Engineer: The target is deoxycytidylate deaminase from unclassified Caudoviricetes: MRGQFVVQPSEWDRRFMRLAREAAGWSKDPDEQVGSVVVSPDRRRFSFGYNGLPWGMADDPEVLCNKDLKNALTIHAEQNALYNAPFDLEGWTLYVTKAPCLGCSLGIRQNRIARVVSAPIRPDSRWAAEQRRAVQVLEGLGVGVSWVSMEALDVDA

The starting design is a 92-residue minibinder: MDRRKFNEKERRLAEMLLEIMEDNFEELEQEVQERNSEDSEEFREFVENMKEMFEELAEDLKNPDDGDWRYFFSRVQYFWNNFFDWEDRLRR

Modelled complex:
């Protein structure tokens, strides 16, 4: 991990992470509930997303309980936040309640997001190696990455 | 032009945004009172204007017939922008 691009979270970073956490609570995924918000540099514009099946697809318990099918059909929170934004996102900050995968990191870069604020990578997660690689890719391409503990969101800074 | 009612998620999101602005508003109001300056009087007028805008937005949340979600967020962004204009001015 290259720390030269990590920016210390601000109080506003914590506030937007709380909003991302609320969006995560809307997810019907039985395994992982993830939320995201993308915010303009002046904080005046924003867009939300949470992980879920595509629009028009019913939240069918048989799909959601079949992990291979669910994972194949699920749109990630970061992707939905980007898809829902009717703006040019160059220079924006993306907040997400779980570290991004490689695929989401590519979308983040292609939208020219300048900075990602994320919950820390859980070292014992089966996703941790991919997430560390995703962060390395983002940092190598000049995208800043900052970390916010989800537990710290419930304590005034 | 078709309208739809706010769903529960949209309503909850709007409530959280209003809570964030209200909390910051109280902090800014307290900071201005402590300064006791020219900005204090102008800011108090701003605070009263913003309270009126806040009440209008909150009233719109009670009206399910104003349910175009993109239109609602445009209005939230307008209110949000006015709040940040003052925060930028008072940030030190």

Where do they meet?

Analyst: Every structure and binding outcome here is a computed prediction, with no assay behind it. The target offers hydrophobic side chains from helices (Trp12, Phe16, Leu19, Trp26) and a strand (Phe46, Phe48), alongside charged Glu22, Arg43 and Arg44. Binder helix 1 lays Leu13, Met16, Leu17 and Ile20 on the hydrophobic surface, while helix 3 contributes Trp80, Phe83, Phe84 and acidic residues that pair with those arginines.

Engineer: Each round mutates the parent sequence, our best binder so far. Does F73L with E87M hurt binding?

Analyst: Yes, it is predicted to hurt. In binder helix 3, Phe73 has no steady target contact, while Glu87 forms a salt bridge with target Arg43. Methionine cannot make that bridge, which may matter, but the variant has no reliable pose to inspect. The parent sequence stays.

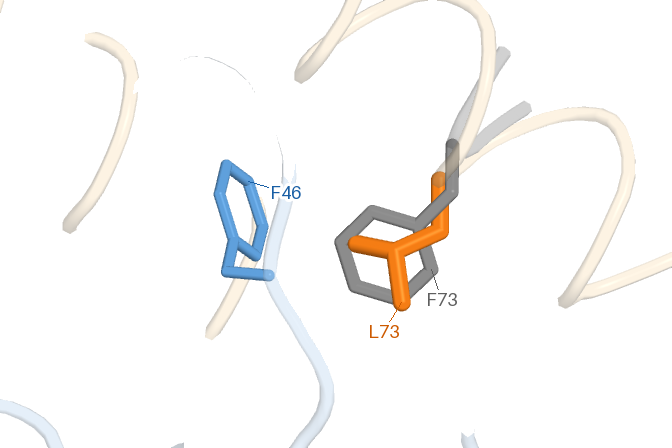
F73L overlaid on the parent's pose near target Phe46, with the old side chain gray, the new one orange and target residues blue. Throughout, dashed lines are the polar contacts of just the one model drawn; some don't hold up in repeat predictions, and the text doesn't count them.

Engineer: I'm worried F73M with W80Q might wreck binding. Should I be?

Analyst: No, the pair is expected to enhance it, and both mutations carry forward. Binder Met73 gains contact with target Phe48. Binder Trp80 lies against target Trp12, Phe16, Arg44 and Phe46 and hydrogen-bonds to the Arg43 backbone; the smaller, polar Gln80 instead touches target Arg45 and bonds to the Phe46 backbone. The pose shifts, bringing binder Glu10 onto target Trp26 and binder Leu13 onto target Leu19, while some other helix 1 contacts go. The new seating may explain the gain, though neither mutation is isolated.

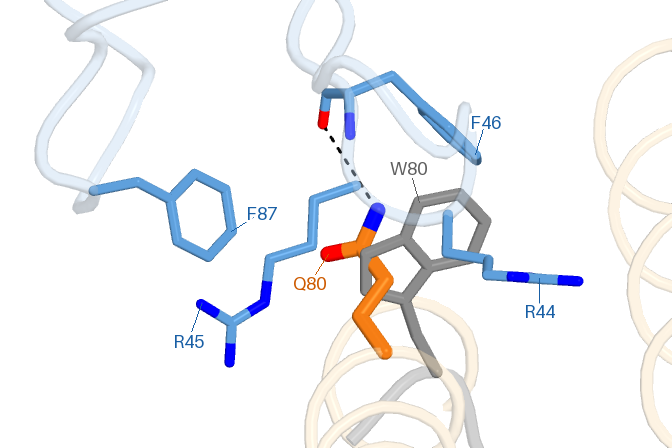
W80Q, with the old binder overlaid on the new pose, near target Arg44, Arg45, Phe46 and Phe87.

Engineer: Would swapping the parent sequence for the N24M variant improve our hit?

Analyst: No, it is a large predicted setback. Asn24 in binder helix 1 rests against target Arg43 and hydrogen-bonds to its backbone. With methionine, the binder cannot be placed with confidence. The likely reason is that this loop needs a polar partner, and methionine lacks asparagine's amide.

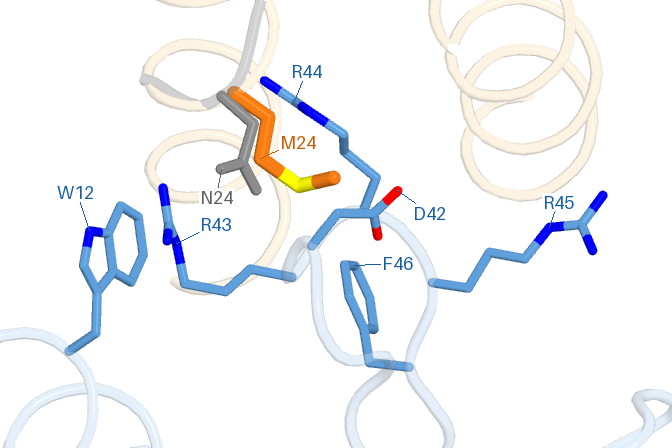
N24M overlaid on the parent's pose, near target Trp12 and Asp42 through Phe46.

Engineer: Does I20G with E87R hurt binding?

Analyst: Yes, predicted binding suffers badly, and no dependable pose emerges. Binder Ile20 covers target Trp12 and Phe16; glycine removes that side chain and tends to loosen helices. Binder Glu87 now sits near the like-charged target Asp42, so arginine might seem helpful, but the same loop also carries arginines. Either mutation could be responsible.

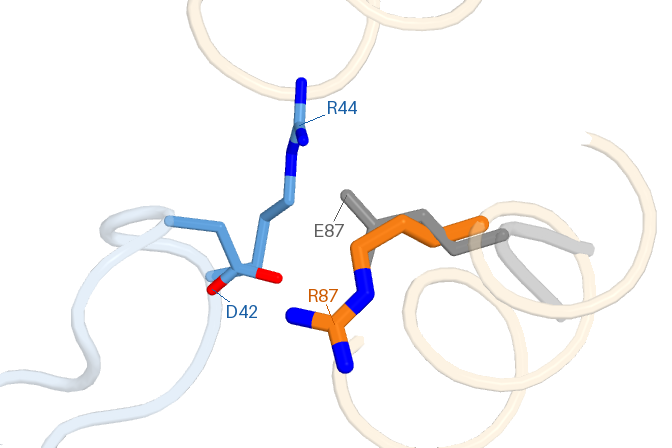
E87R overlaid on the parent's pose, near target Asp42 and Arg44.

Engineer: Should I worry about K9R with M73K?

Analyst: Yes, binding is predicted to worsen sharply. Binder Lys9 touches target Gly25 and Trp26 and bonds to the Gly25 backbone, close to the positive target Lys28. Arginine keeps the charge but adds bulk, while M73K puts a charge where methionine meets target Phe48. Both are plausible costs, though the variant's placement is too uncertain to tell.

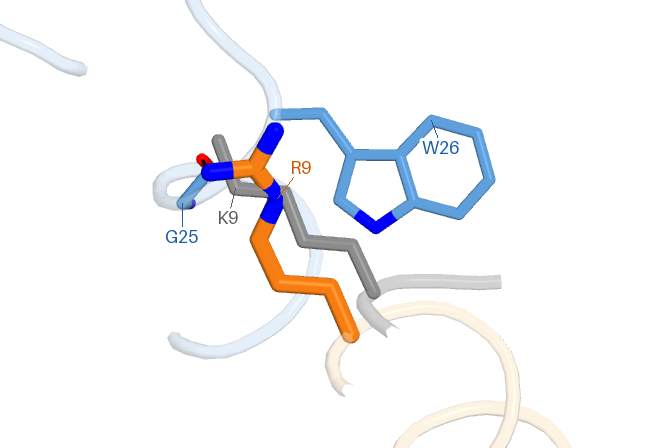
K9R beside target Gly25 and Trp26.

Engineer: Would E31F with F84Y improve our hit?

Analyst: No, it is a modelled setback. Binder Glu31, in helix 1, only grazes target Arg44, and phenylalanine there finds no lasting partner. Binder Tyr84 leans on target Arg45 just as Phe84 does. These contacts don't explain the decline.

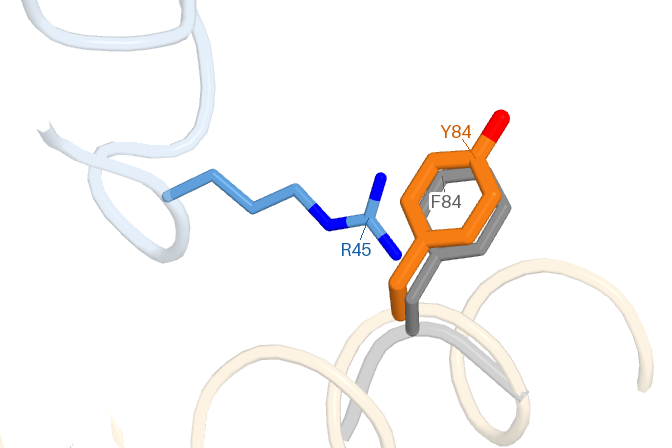
F84Y beside target Arg45.

Engineer: Does L17I hurt binding?

Analyst: No, it is predicted to help, and it joins the parent sequence. Binder Leu17 touches target Leu19 and Phe46, whereas Ile17 keeps only Phe46, and binder Val76 loses its contact with that ring. Isoleucine branches closer to the backbone and may fit better, but the contacts alone don't account for the gain.

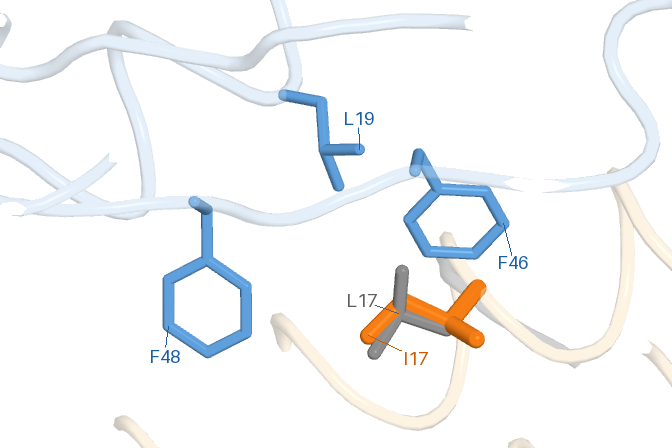
L17I among target Leu19, Phe46 and Phe48.

Engineer: I'm worried E10Q with N24M might wreck binding. Should I be?

Analyst: Yes, binding is expected to be far worse, with no trustworthy pose. In the parent sequence, Glu10 rests on target Trp26, and Asn24 bonds to both the backbone and side chain of target Arg43. N24M is already damaging alone, so it could explain this result; the effect of E10Q remains unknown.

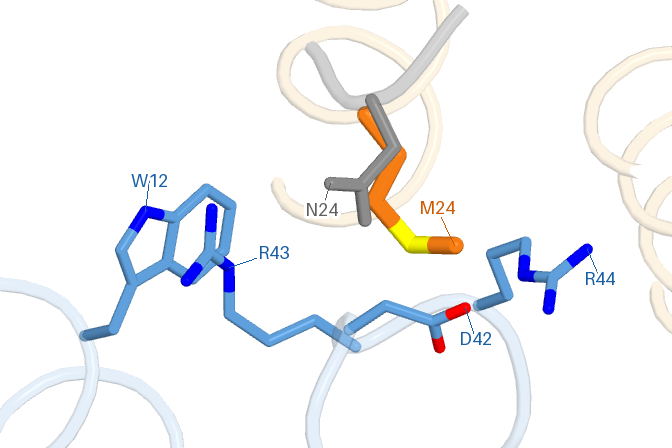
N24M near target Trp12, Asp42, Arg43 and Arg44.

Engineer: Would switching to L13V be an improvement?

Analyst: No, a predicted step back. Binder Leu13 reaches target Leu19, Glu22, Trp26 and Phe48. Valine keeps the others but loses Leu19, suggesting that this hydrophobic spot needs leucine's extra length.

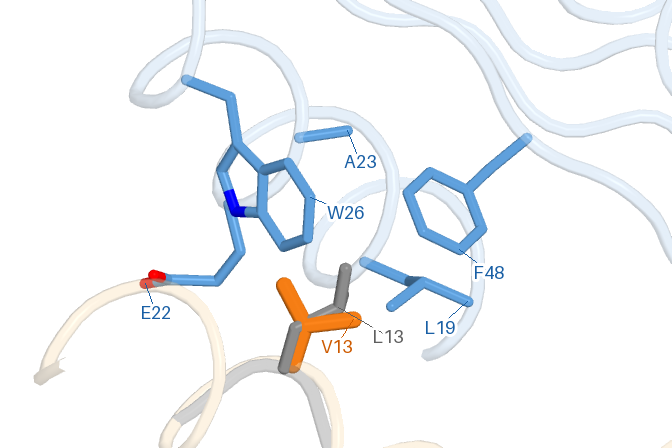
L13V among target Leu19, Glu22, Ala23, Trp26 and Phe48.

Engineer: Does R12F with I20M hurt binding?

Analyst: Yes, computed binding falls steeply, and the pose becomes uncertain. Binder Arg12, in helix 1, forms a salt bridge with target Glu22 that phenylalanine cannot replace. Methionine is also longer and more flexible than binder Ile20, so it may sit less well on target Trp12 and Phe16. The effects can't be separated.

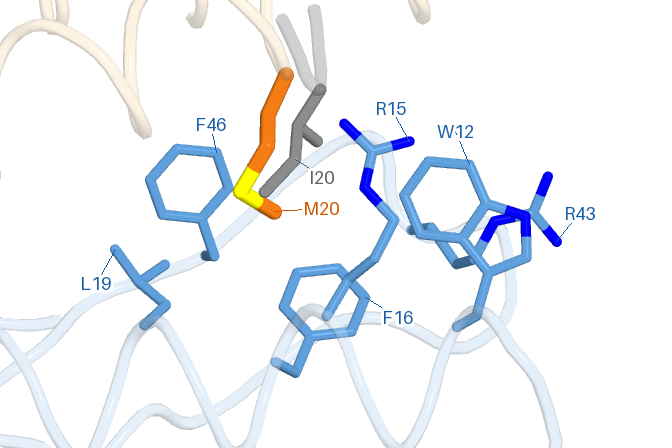
I20M among target Trp12, Arg15, Phe16, Leu19, Arg43 and Phe46.

Engineer: Should L28F with F84S worry me?

Analyst: No, the pair is predicted to strengthen binding, and both are kept. Binder Leu28, in helix 1, hardly reaches target Arg44, while the larger Phe28 lies against it. Binder Ser84 replaces phenylalanine's packing on target Arg45 with a hydrogen bond. Arginine can partner both aromatic rings and hydroxyl groups, so either mutation may contribute.

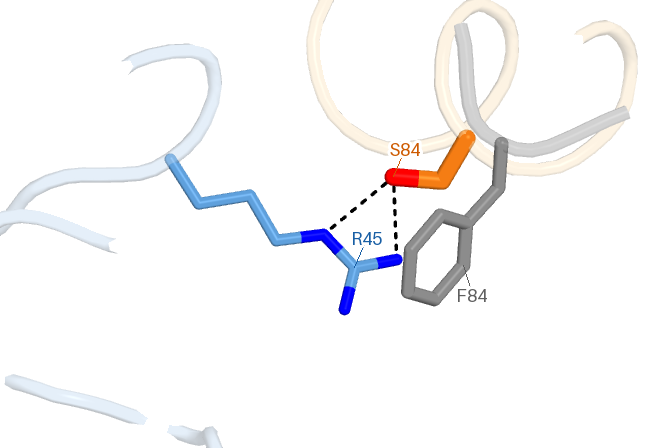
F84S beside target Arg45.

Engineer: Would adopting E10R with W69D improve our hit?

Analyst: No, the prediction is a setback. Binder position 10 touches target Trp26 with either side chain. Trp69, in binder helix 3, spans target Trp26 and Phe48; aspartate retains Trp26 and bonds to target Tyr50 but loses Phe48. Elsewhere, binder Arg70 gains target Trp55 and binder Lys9 loses target Trp26, among other changes. Lost aromatic coverage may outweigh the new contacts, though E10R could share the blame.

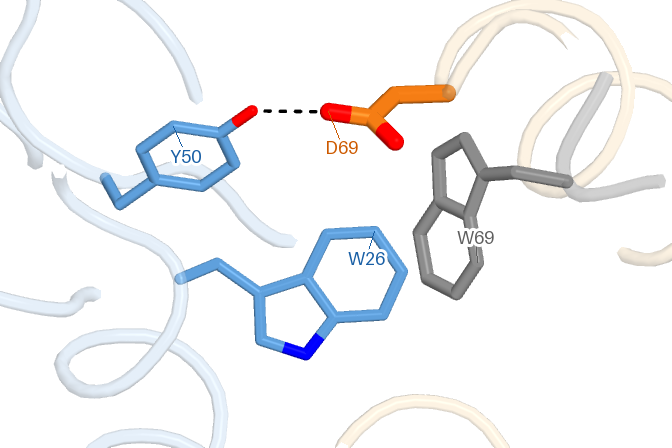
W69D, with the old binder overlaid on the new pose, near target Trp26 and Tyr50.

Engineer: Does R12G with I20L hurt binding?

Analyst: Yes, severely, according to the prediction. Binder Gly12 scarcely brushes target Glu22, and the salt bridge is gone. Binder Leu20 keeps target Trp12 and Phe16 and adds Arg15 and Leu19. Losing the bridge and putting glycine in a helix are likely costs, but leucine's wider reach doesn't prove it harmless.

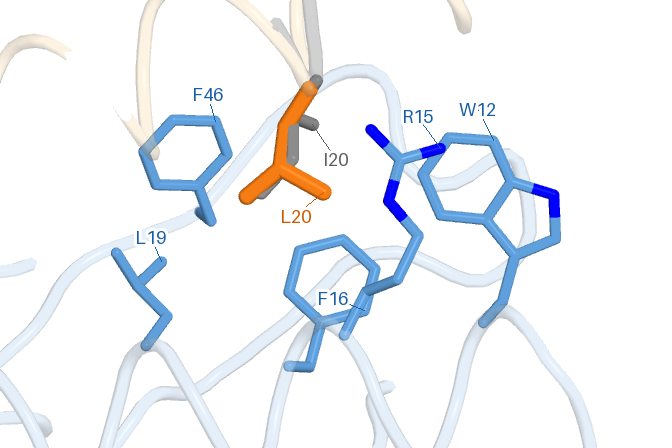
I20L among target Trp12, Arg15, Phe16, Leu19 and Phe46.

Engineer: I'm worried about E19K with E87Q. Should I be?

Analyst: Yes, binding is predicted to worsen. Binder position 19, in helix 1, only skims target Arg15 before and after. Binder Glu87 by now forms a salt bridge with target Arg44, which glutamine reduces to a hydrogen bond. Both mutations make the binder more positive, which may suit this arginine-rich surface poorly.

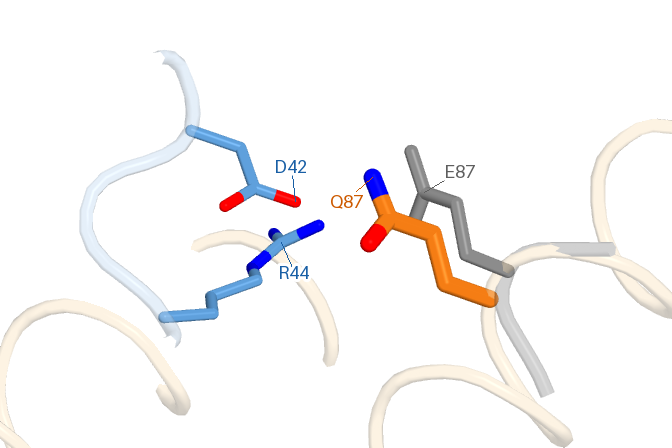
E87Q beside target Asp42 and Arg44.

Engineer: Would trading the parent sequence for I17F with D23V improve things?

Analyst: No, it is modelled as a lateral change, so the parent sequence stays. Binder Phe17 extends beyond target Phe46 to Leu19 and Phe48. Binder Val23, in helix 1, touches target Trp12 and Arg15 but gives up aspartate's salt bridge to the latter, and binder Asn24 loses a hydrogen bond to target Arg43. Added packing and lost polar contacts may cancel.

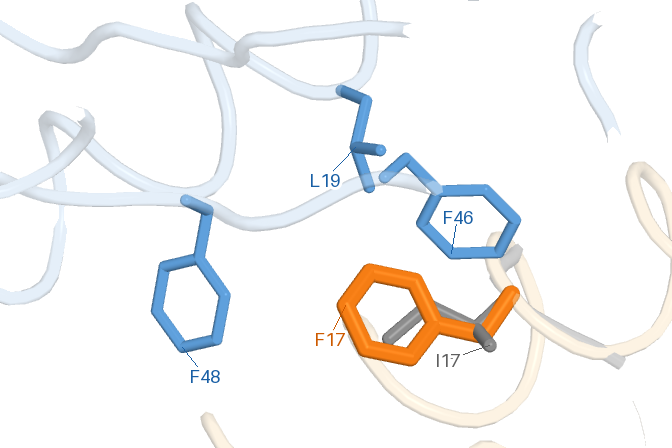
I17F among target Leu19, Phe46 and Phe48.

Engineer: Does D23A with F83A hurt binding?

Analyst: No, it is expected to help, and both carry forward. Binder Ala23 still touches target Trp12, without the bridge to Arg15, and binder Ala83 keeps phenylalanine's contact with target Arg44. Binder Ile20 gains target Arg15, while binder Asn24 leaves target Arg43 to bond with Arg44 and the Asp42 backbone. Small, helix-friendly alanines may let the binder settle better against this loop, but the credit belongs to the pair.

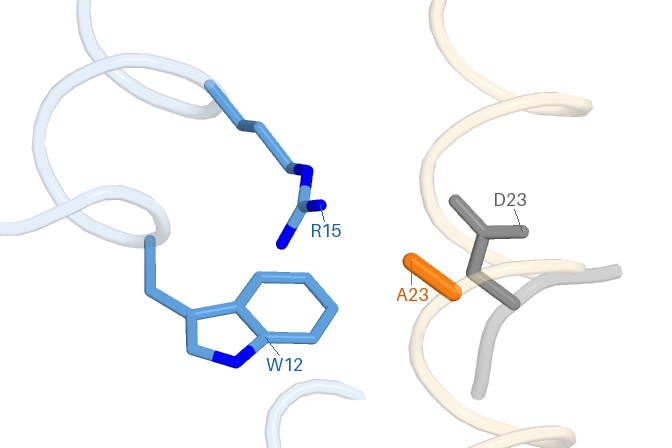
D23A beside target Trp12 and Arg15.

Engineer: Which design comes out best overall?

Analyst: The one carrying L17I, D23A, L28F, F73M, W80Q, F83A and F84S. Its modelled interface is confident, and it is predicted to bind far better than the start: MDRRKFNEKERRLAEMILEIMEANFEEFEQEVQERNSEDSEEFREFVENMKEMFEELAEDLKNPDDGDWRYFMSRVQYFQNNASDWEDRLRR

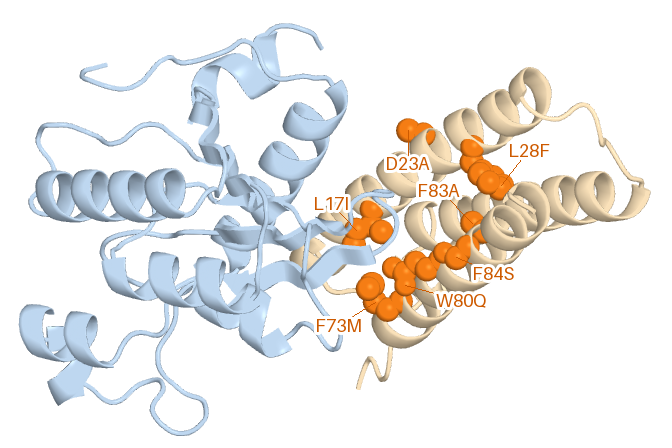
The final complex, with the target pale blue, the binder pale orange and side chains that differ from the start as orange spheres.

Engineer: So what does this target want from a binder?

Analyst: The predictions favor a closely fitted hydrophobic face on binder helix 1: Leu13, Met16, Ile17 and Ile20 against target Phe16, Leu19, Trp26, Phe46 and Phe48. Binder Lys9, Glu10 and the aromatic Trp69 also cover target Trp26.

Around that face, they favor polar partners. Binder Arg12 pairs with target Glu22, and binder Glu27 and Glu87 with target Arg43 and Arg44. The amides of binder Asn24 and Gln80 bond to the target loop's backbone. Alanine suffices at binder positions 23 and 83. Binder Phe28, Met73 and Ser84 arrive in favorable pairs but are not among the final interface contacts.

The clearest things to avoid in the binder are methionine at 24 and shortening Leu13 to valine. Replacing Arg12, Ile20, Trp69 or Glu87, or combining K9R with M73K, also goes with poorer predicted binding, though that evidence comes entirely from paired mutations.